Biochemist: What is the target, and where is the site?

Structural biologist: It is a DUF305 domain-containing protein from Kribbella, and the binder, a nanobody, is modelled against its helices. All structures and binding effects here are computed, not measured.

Biochemist: The target sequence is: MAVGVLAAVLLAGCGDPDQKLRDNAAQTARTAASDVNTTRLVVEQLQAHRLWIQPARRMVDDAEKSLGTTADSFSTQQPSTEQSARLYEQVNSTLDDAVAAVTAVRIALGNSDLAAAERQLAALQLSGEDLDQVGELAK

The starting nanobody, numbered sequentially rather than by an antibody scheme, is: QVQLQESGGGLVQPGGSLRLSCAASGDISRFNVMGWYRQSPGKQRELVATIRSTGSTIHVYSVKGRFTISRENAKNAWYLQMNSLKPEDTGVYYCHAKDFLFYDSWGQGTQVTVSS

The two are predicted to dock like this:
């Protein structure tokens, strides 16, 4: 029993030099997907007349700040293998798409331009789904 | 690296139809997402429609009911059927694909002009 536990710990702890990067990538993707999905929901609630513009602006501002902080934090990772370098680029590329879509919504709502915000709904859905998939790839 | 080539763009009157085609140089079963983007004058490139390998589609709200994305694996191609075209649909249309490792491929674009 003790020998089996030590062997499991050694294998888990020593086998992947980029485990911290993988864990960070998975968490980054999860947090970013939440920010993207919050933004999408806000626009949908505005379309449905279930949310007013001032709270909508605040919610999207907060989602954009969270997403920006998340993207900046992940950009400091330093992959050490070819596999982790590909994951690093995939996560950053997907985050860039998400940031672009969320920022476009923030700008649209700042201009009281619901039509411009609505044009981002498809991009928000796509980037949210992509973040879910890249998060699975990171595991 | 798969190369993508658009065709089917052109000049059309409002209310008309066009069918864009994207031909891939390789087997499109390798793609997770296939799609169309457009860039109108003075604006950034924006998503129009996508189709995933599962067959699930996304269309931007402004084209829903007018545009339909589809694919034909046997021909290594996907399409955008554009009906009831409006002047605001004018722009350069790009086909795009993302594989299962999230690498992007882009076409070079085809002009669509909707004008009387």
């Amino acid at each position: 029993m003790a020998v089996g536990v030590l062997a499991a710990v050694l294998l888990a702890g020593c086998g992947d030099p980029d485990q911290k990067l993988r864990d960070n990538a998975a968490q980054t993707a999860r947090t970013a997907a939440s920010d993207v999905n919050t933004t999408r929901l806000v626009v949908e609630q505005l379309q449905a007349h279930r949310l007013w513009i001032q709270p909508a602006r605040r919610m999207v501002d907060d989602a954009e700040k969270s997403l920006g902080t998340t993207a900046d934090s992940f950009s400091t990772q330093q992959p050490s293998t070819e596999q982790s370098a590909r994951l690093y680029e995939q996560v950053n590329s997907t985050l860039d798409d998400a940031v672009a879509a969320v920022t476009a919504v923030r700008i649209a709502l700042g201009n009281s331009d619901l039509a411009a915000a609505e044009r981002q709904l498809a991009a928000l859905q796509l980037s949210g789904e992509d973040l879910d998939q890249v998060g699975e790839l990171a595991k | 690296q798969v190369q993508l080539q658009e065709s089917g763009g052109g000049l059309v009157q409002p209310g008309g139809s066009l069918r864009l085609s994207c031909a891939a140089s390789g087997d499109i079963s390798r793609f997770n997402v296939m799609g169309w983007y457009r860039q109108s004058p003075g604006k950034q490139r924006e998503l129009v429609a996508t189709i995933r390998s599962t067959g699930s589609t996304i269309h931007v709200y402004s084209v829903k009911g007018r545009f339909t994305i589809s694919r034909e694996n046997a021909k290594n191609a996907w399409y955008l059927q554009m009906n009831s075209l409006k002047p605001e649909d004018t722009g350069v249309y790009y086909c795009h694909a993302k594989d299962f490792l999230f690498y992007d491929s882009w076409g070079q674009g085809t002009q669509v002009t909707v004008s009387s």

Does the variant with isoleucine 58 to serine and tyrosine 103 to proline lose affinity?

Structural biologist: Ile58 in CDR2 rests against target Ala122, Gln125 and Leu126; Tyr103 in CDR3 has no steady partner. Yes, predicted affinity falls sharply, and no reliable pose emerges. Serine may sacrifice nonpolar packing, or proline may distort CDR3.

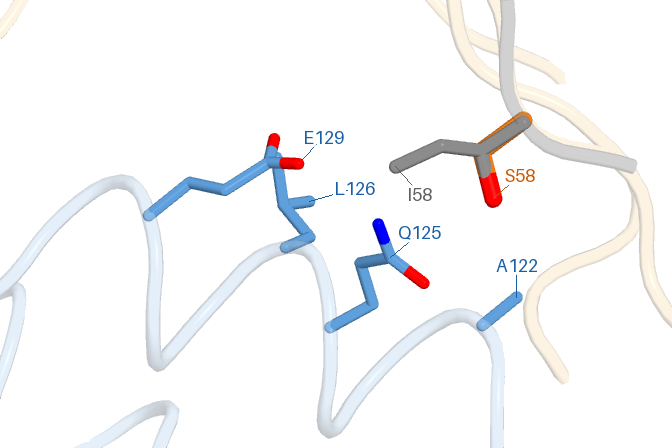
Isoleucine 58 (gray) to serine (orange), with target Ala122, Gln125 and Leu126 (blue). The close-ups each come from a single predicted structure, whose polar contacts are dashed; a bond that most other predictions lack is treated as absent in the text.

Biochemist: How does asparagine 32 to phenylalanine, with tyrosine 103 to leucine, fare against the start?

Structural biologist: Asn32 in CDR1 hydrogen-bonds to target Gln133, while Tyr103 makes no lasting contact. It fares far worse in prediction, with no settled placement. Phenylalanine cannot form that bond, though either mutation could be responsible.

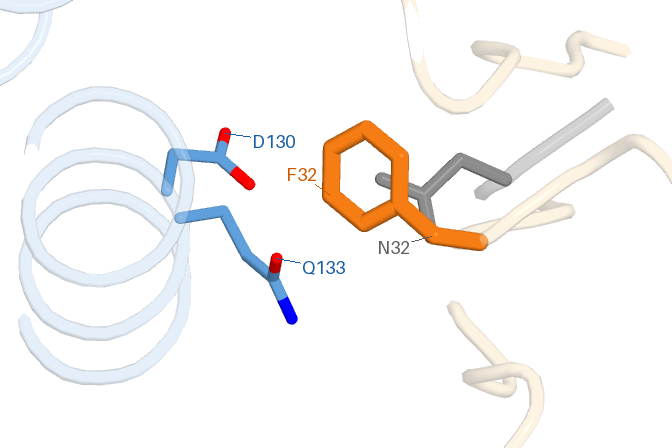
Asparagine 32 to phenylalanine, with target Asp130 and Gln133.

Biochemist: Is the interaction likely to be reinforced by lysine 98 to tyrosine and phenylalanine 102 to isoleucine?

Structural biologist: In CDR3, Lys98 forms salt bridges with target Asp97 and Asp130, and Phe102 lies against target Gln90, Asp130 and Val134. Yes, it is predicted to be reinforced, and this becomes the working design.

Tyr98 packs against and hydrogen-bonds to target Asp130, while Ile102 only grazes target Gln90. Binder Phe100 gains packing against target Gln90 and Gln133, and binder Arg52 replaces Asn32 in bonding to Gln133. The smaller residue at 102 may let the loop resettle, but neither mutation can be credited alone.

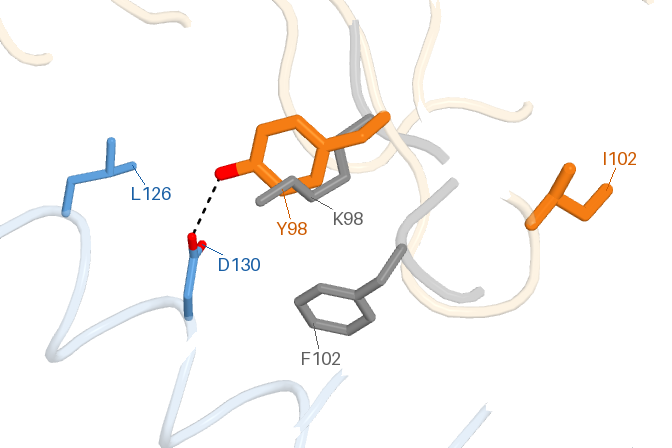
Lysine 98 to tyrosine and phenylalanine 102 to isoleucine, the old binder overlaid on the new pose, with target Leu126 and Asp130.

Biochemist: Is binding lower or higher after isoleucine 58 to threonine and tyrosine 103 to arginine?

Structural biologist: Ile58 still covers target Ala122, Gln125 and Leu126; Tyr103 has no regular contact. Predicted binding is much lower, and the pose uncertain. Threonine keeps the branching but may be too small and polar for that patch.

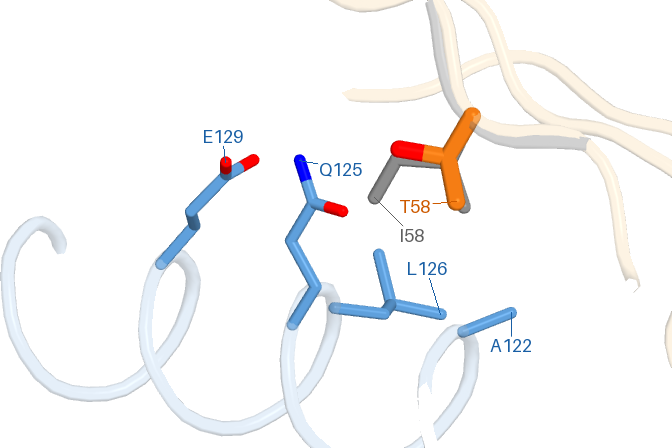
Isoleucine 58 to threonine, overlaid on the earlier pose, with target Ala122, Gln125 and Leu126.

Biochemist: How do isoleucine 102 to asparagine and tyrosine 103 to asparagine affect the bound state?

Structural biologist: Between them, the old residues only brush target Gln90, through Ile102. The modelled bound state is greatly destabilised, with no dependable geometry. Such sparse contacts do not explain the loss.

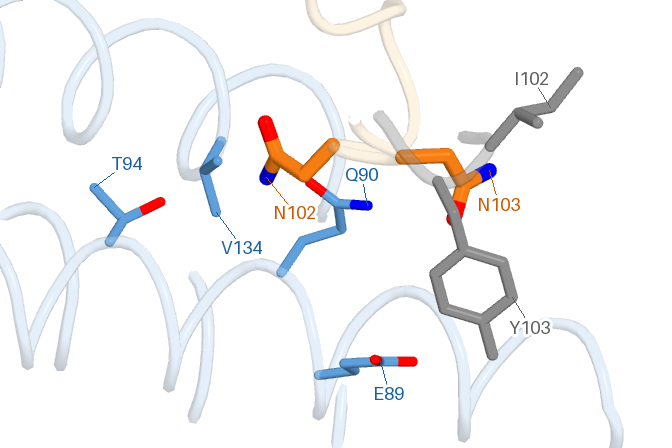
Isoleucine 102 and tyrosine 103 to asparagine, overlaid on the earlier pose, with target Gln90 and Val134.

Biochemist: Does the variant with arginine 52 to glutamine and histidine 59 to isoleucine lose affinity?

Structural biologist: In CDR2, Arg52 forms salt bridges with target Glu129 and Asp130 and hydrogen-bonds to target Gln133 and the Leu126 backbone; His59 skims target Ala122. Yes, much predicted affinity is lost, and placement is unclear. Neutral glutamine cannot offset the acidic pair, which probably contributes.

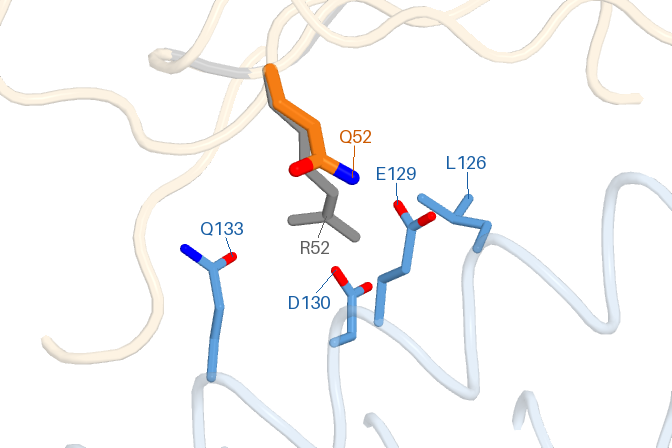
Arginine 52 to glutamine, overlaid on the earlier pose, with target Glu129 and Asp130.

Biochemist: How does phenylalanine 100 to tyrosine, with tyrosine 103 to glycine, fare against the working design?

Structural biologist: Phe100 in CDR3 nestles against target Gln90, Asp130, Gln133, Val134 and Leu137, its backbone bonding to Gln90; Tyr103 lacks a steady partner. It is predicted to fare far worse, without a clear pose. The added hydroxyl needs accommodating and glycine may loosen the loop; this pair cannot separate those effects.

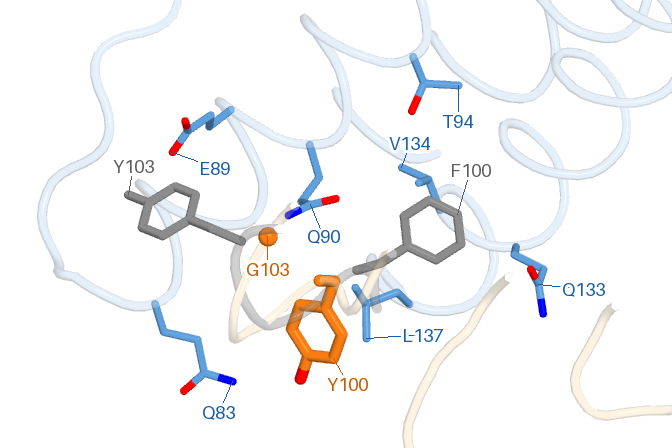
Phenylalanine 100 to tyrosine and tyrosine 103 to glycine, overlaid on the earlier pose, with target Gln90, Val134 and Leu137.

Biochemist: Are histidine 59 to leucine and leucine 101 to tyrosine likely to reinforce the interaction?

Structural biologist: His59 just reaches target Ala122, and Leu101 in CDR3 brushes target Arg86, Gln90 and Leu137. No, it is predicted to be badly undermined, leaving no trustworthy arrangement. Tyrosine might crowd the loop, but these light contacts offer little explanation.

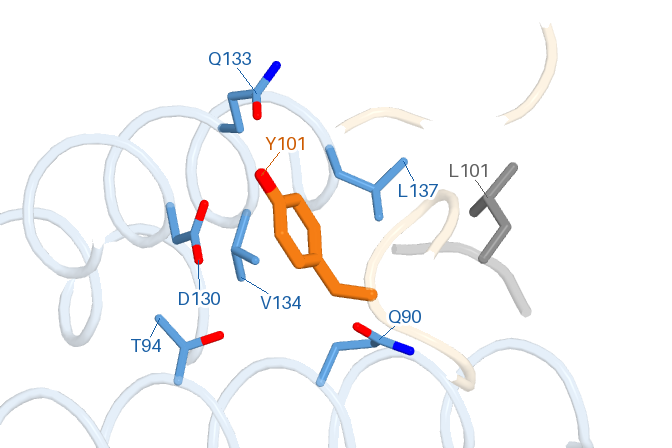
Leucine 101 to tyrosine, overlaid on the earlier pose, with target Gln90 and Leu137.

Biochemist: Is binding lower or higher after arginine 52 to valine and phenylalanine 100 to isoleucine?

Structural biologist: Arg52 pairs with target Glu129 and Asp130, and Phe100 covers the patch around target Val134. Computed binding is far lower, with the pose unresolved. These short, branched replacements supply neither charge nor ring, probably weakening both regions.

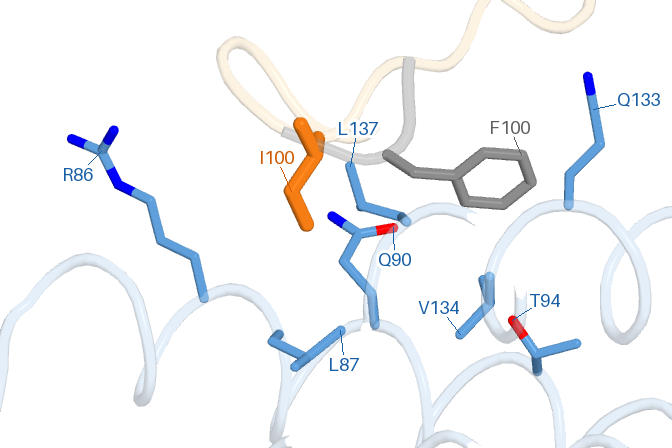
Phenylalanine 100 to isoleucine, overlaid on the earlier pose, with target Gln90, Val134 and Leu137.

Biochemist: What is the impact of arginine 52 to tyrosine and tyrosine 98 to phenylalanine on the bound state?

Structural biologist: Both old side chains make polar contacts with target Asp130. The predicted bound state is strongly destabilised, with no convincing placement. Removing both a positive charge and a hydroxyl probably leaves that carboxylate poorly partnered.

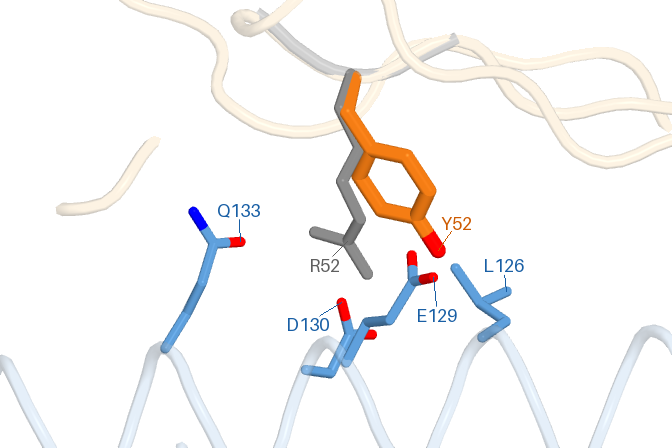
Arginine 52 to tyrosine, overlaid on the earlier pose, with target Glu129 and Asp130.

Biochemist: Does the variant with phenylalanine 100 to glutamine and tyrosine 103 to lysine lose affinity?

Structural biologist: Phe100's contacts include target Val134 and Leu137; Tyr103 has none that persist. Yes, predicted affinity drops steeply, and no pose is secure. Glutamine may suit that nonpolar surface poorly, although every variant altering Tyr103 so far also suffers.

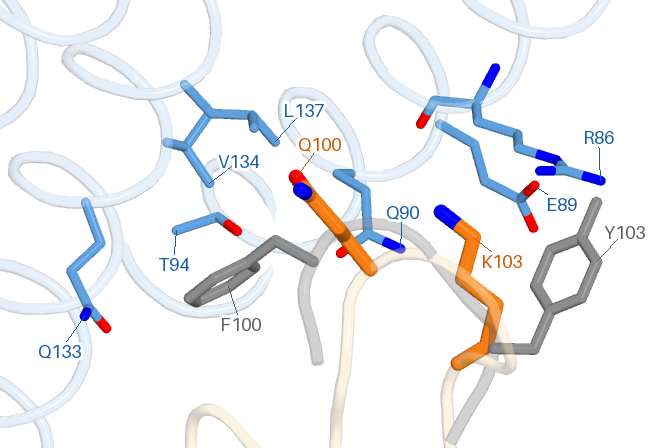
Phenylalanine 100 to glutamine and tyrosine 103 to lysine, overlaid on the earlier pose, with target Gln90, Val134 and Leu137.

Biochemist: Briefly, how does tyrosine 98 to histidine, with phenylalanine 100 to methionine, fare?

Structural biologist: Tyr98 bonds to target Asp130, which Phe100 also touches along with its helical neighbours. It fares far worse computationally, and new contacts cannot be assigned. Histidine may fall short of the carboxylate, and flexible methionine lacks a flat packing face.

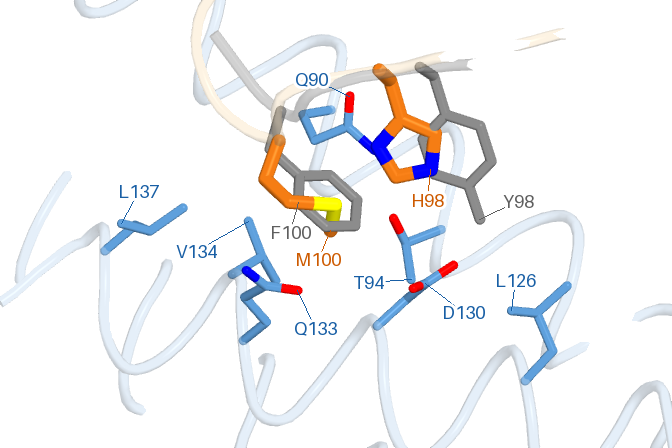
Tyrosine 98 to histidine and phenylalanine 100 to methionine, with target Asp130, Val134 and Leu137.

Biochemist: Is the interaction likely to be reinforced by asparagine 32 to isoleucine and phenylalanine 100 to arginine?

Structural biologist: Asn32 now only skims target Gln133, whereas Phe100 presses against it and target Val134 and Leu137. No, it is predicted to be severely undermined, with doubtful placement. Burying arginine's charge against nonpolar residues is plausibly costly.

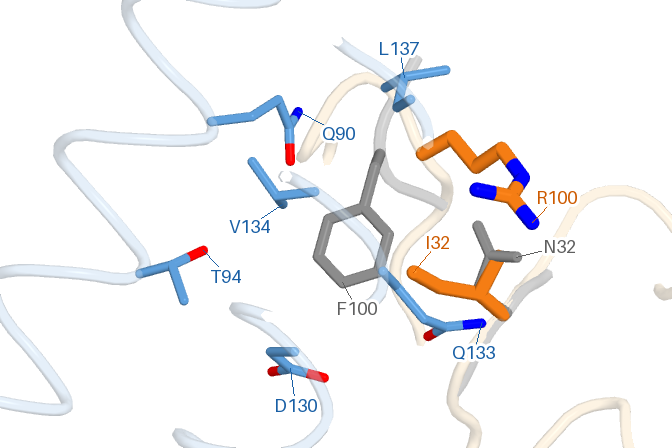
Asparagine 32 to isoleucine and phenylalanine 100 to arginine, overlaid on the earlier pose, with target Gln133, Val134 and Leu137.

Biochemist: Is binding lower or higher after phenylalanine 100 to glycine and leucine 101 to isoleucine?

Structural biologist: Phe100 spans target Gln90 and Leu137, both of which Leu101 lightly touches. Expected binding is much lower, with no well-defined complex. Glycine removes the whole side chain, probably leaving a gap and a floppier loop.

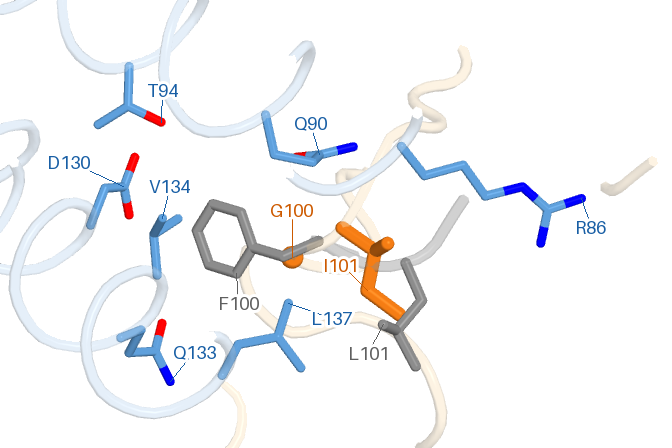
Phenylalanine 100 to glycine and leucine 101 to isoleucine, overlaid on the earlier pose, with target Gln90, Val134 and Leu137.

Biochemist: How would you characterise the impact of aspartate 99 to isoleucine and phenylalanine 100 to tyrosine?

Structural biologist: Asp99 in CDR3 grazes target Gln90; Phe100 bonds to it through the backbone and covers the patch around target Val134. The predicted bound state is greatly stabilised, so both mutations join the working design.

Tyr100 hydrogen-bonds to target Asp130 while still packing against Asp130, Gln133, Val134 and Leu137. Binder Leu101 takes over the backbone bond to target Gln90 and settles against it and target Leu87. Ile99 has no stable contact, and binder Arg52 gives up its hydrogen bonds to target Leu126 and Gln133.

Keeping the ring while adding a donor probably helps, as may removing a negative charge near an acidic surface. Yet Tyr100 fares badly alongside Gly103, so context matters and tyrosine cannot take sole credit.

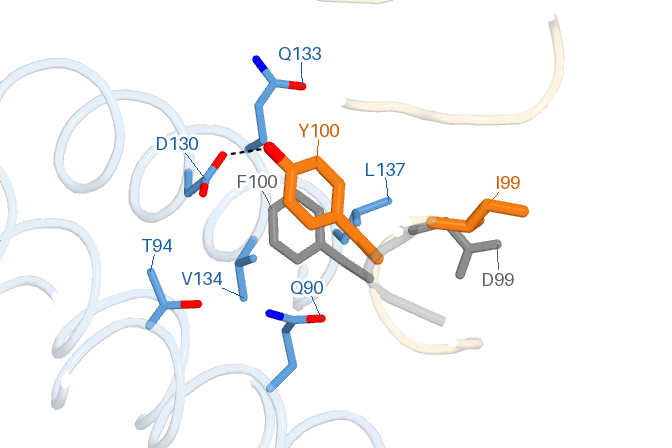
Aspartate 99 to isoleucine and phenylalanine 100 to tyrosine, with target Gln90, Asp130, Val134 and Leu137.

Biochemist: Does the variant with threonine 50 to asparagine and isoleucine 58 to valine lose affinity?

Structural biologist: Both CDR2 residues lean on target Leu126, with Ile58 also meeting target Ala122 and Gln125. Yes, the predicted loss is large. Asn50 scarcely reaches Leu126, and Val58 keeps only the other two contacts, suggesting that covering this leucine matters.

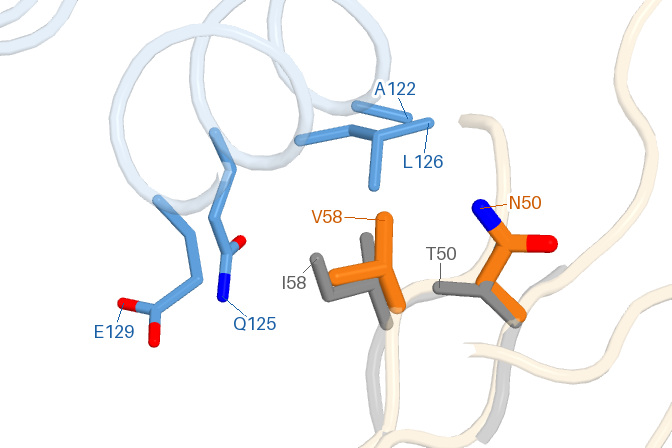
Threonine 50 to asparagine and isoleucine 58 to valine, with target Ala122, Gln125 and Leu126.

Biochemist: Which design is best overall?

Structural biologist: The one carrying Tyr98, Ile99, Tyr100 and Ile102. It is predicted to bind far better than the start, with a confidently modelled interface.

Its sequence is: QVQLQESGGGLVQPGGSLRLSCAASGDISRFNVMGWYRQSPGKQRELVATIRSTGSTIHVYSVKGRFTISRENAKNAWYLQMNSLKPEDTGVYYCHAYIYLIYDSWGQGTQVTVSS

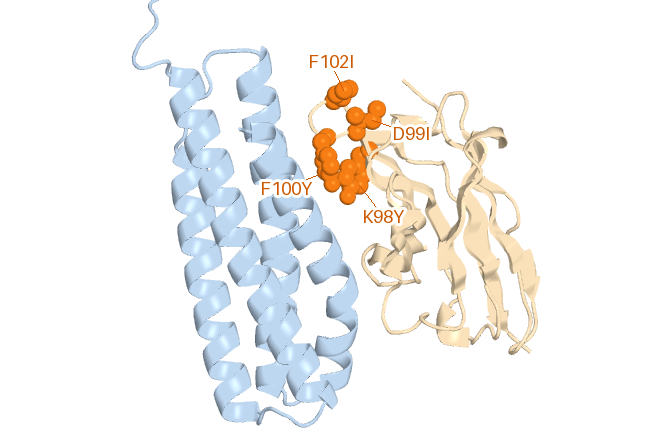
The whole final complex, target pale blue and binder pale orange, with side chains that differ from the start as orange spheres.

Biochemist: What does this target want from a binder?

Structural biologist: The predictions favor partners for its acidic residues: arginine at binder position 52 for target Glu129 and Asp130, and tyrosines at 98 and 100 bonding to Asp130, with the ring at 100 covering target Val134 and Leu137. Leucine at 101 suits target Leu87, Gln90 and Leu137.

They also favor close nonpolar packing over target Ala122 and Leu126, shared among binder Leu47, Thr50, Ile58 and Val60, with framework Tyr61 against target Glu118.

They disfavor removing the charge at 52, shrinking 58, losing the ring at 100, or replacing Tyr103, which may support the loop without steadily touching the target. Because the mutations all come in pairs, each single-position preference remains an inference.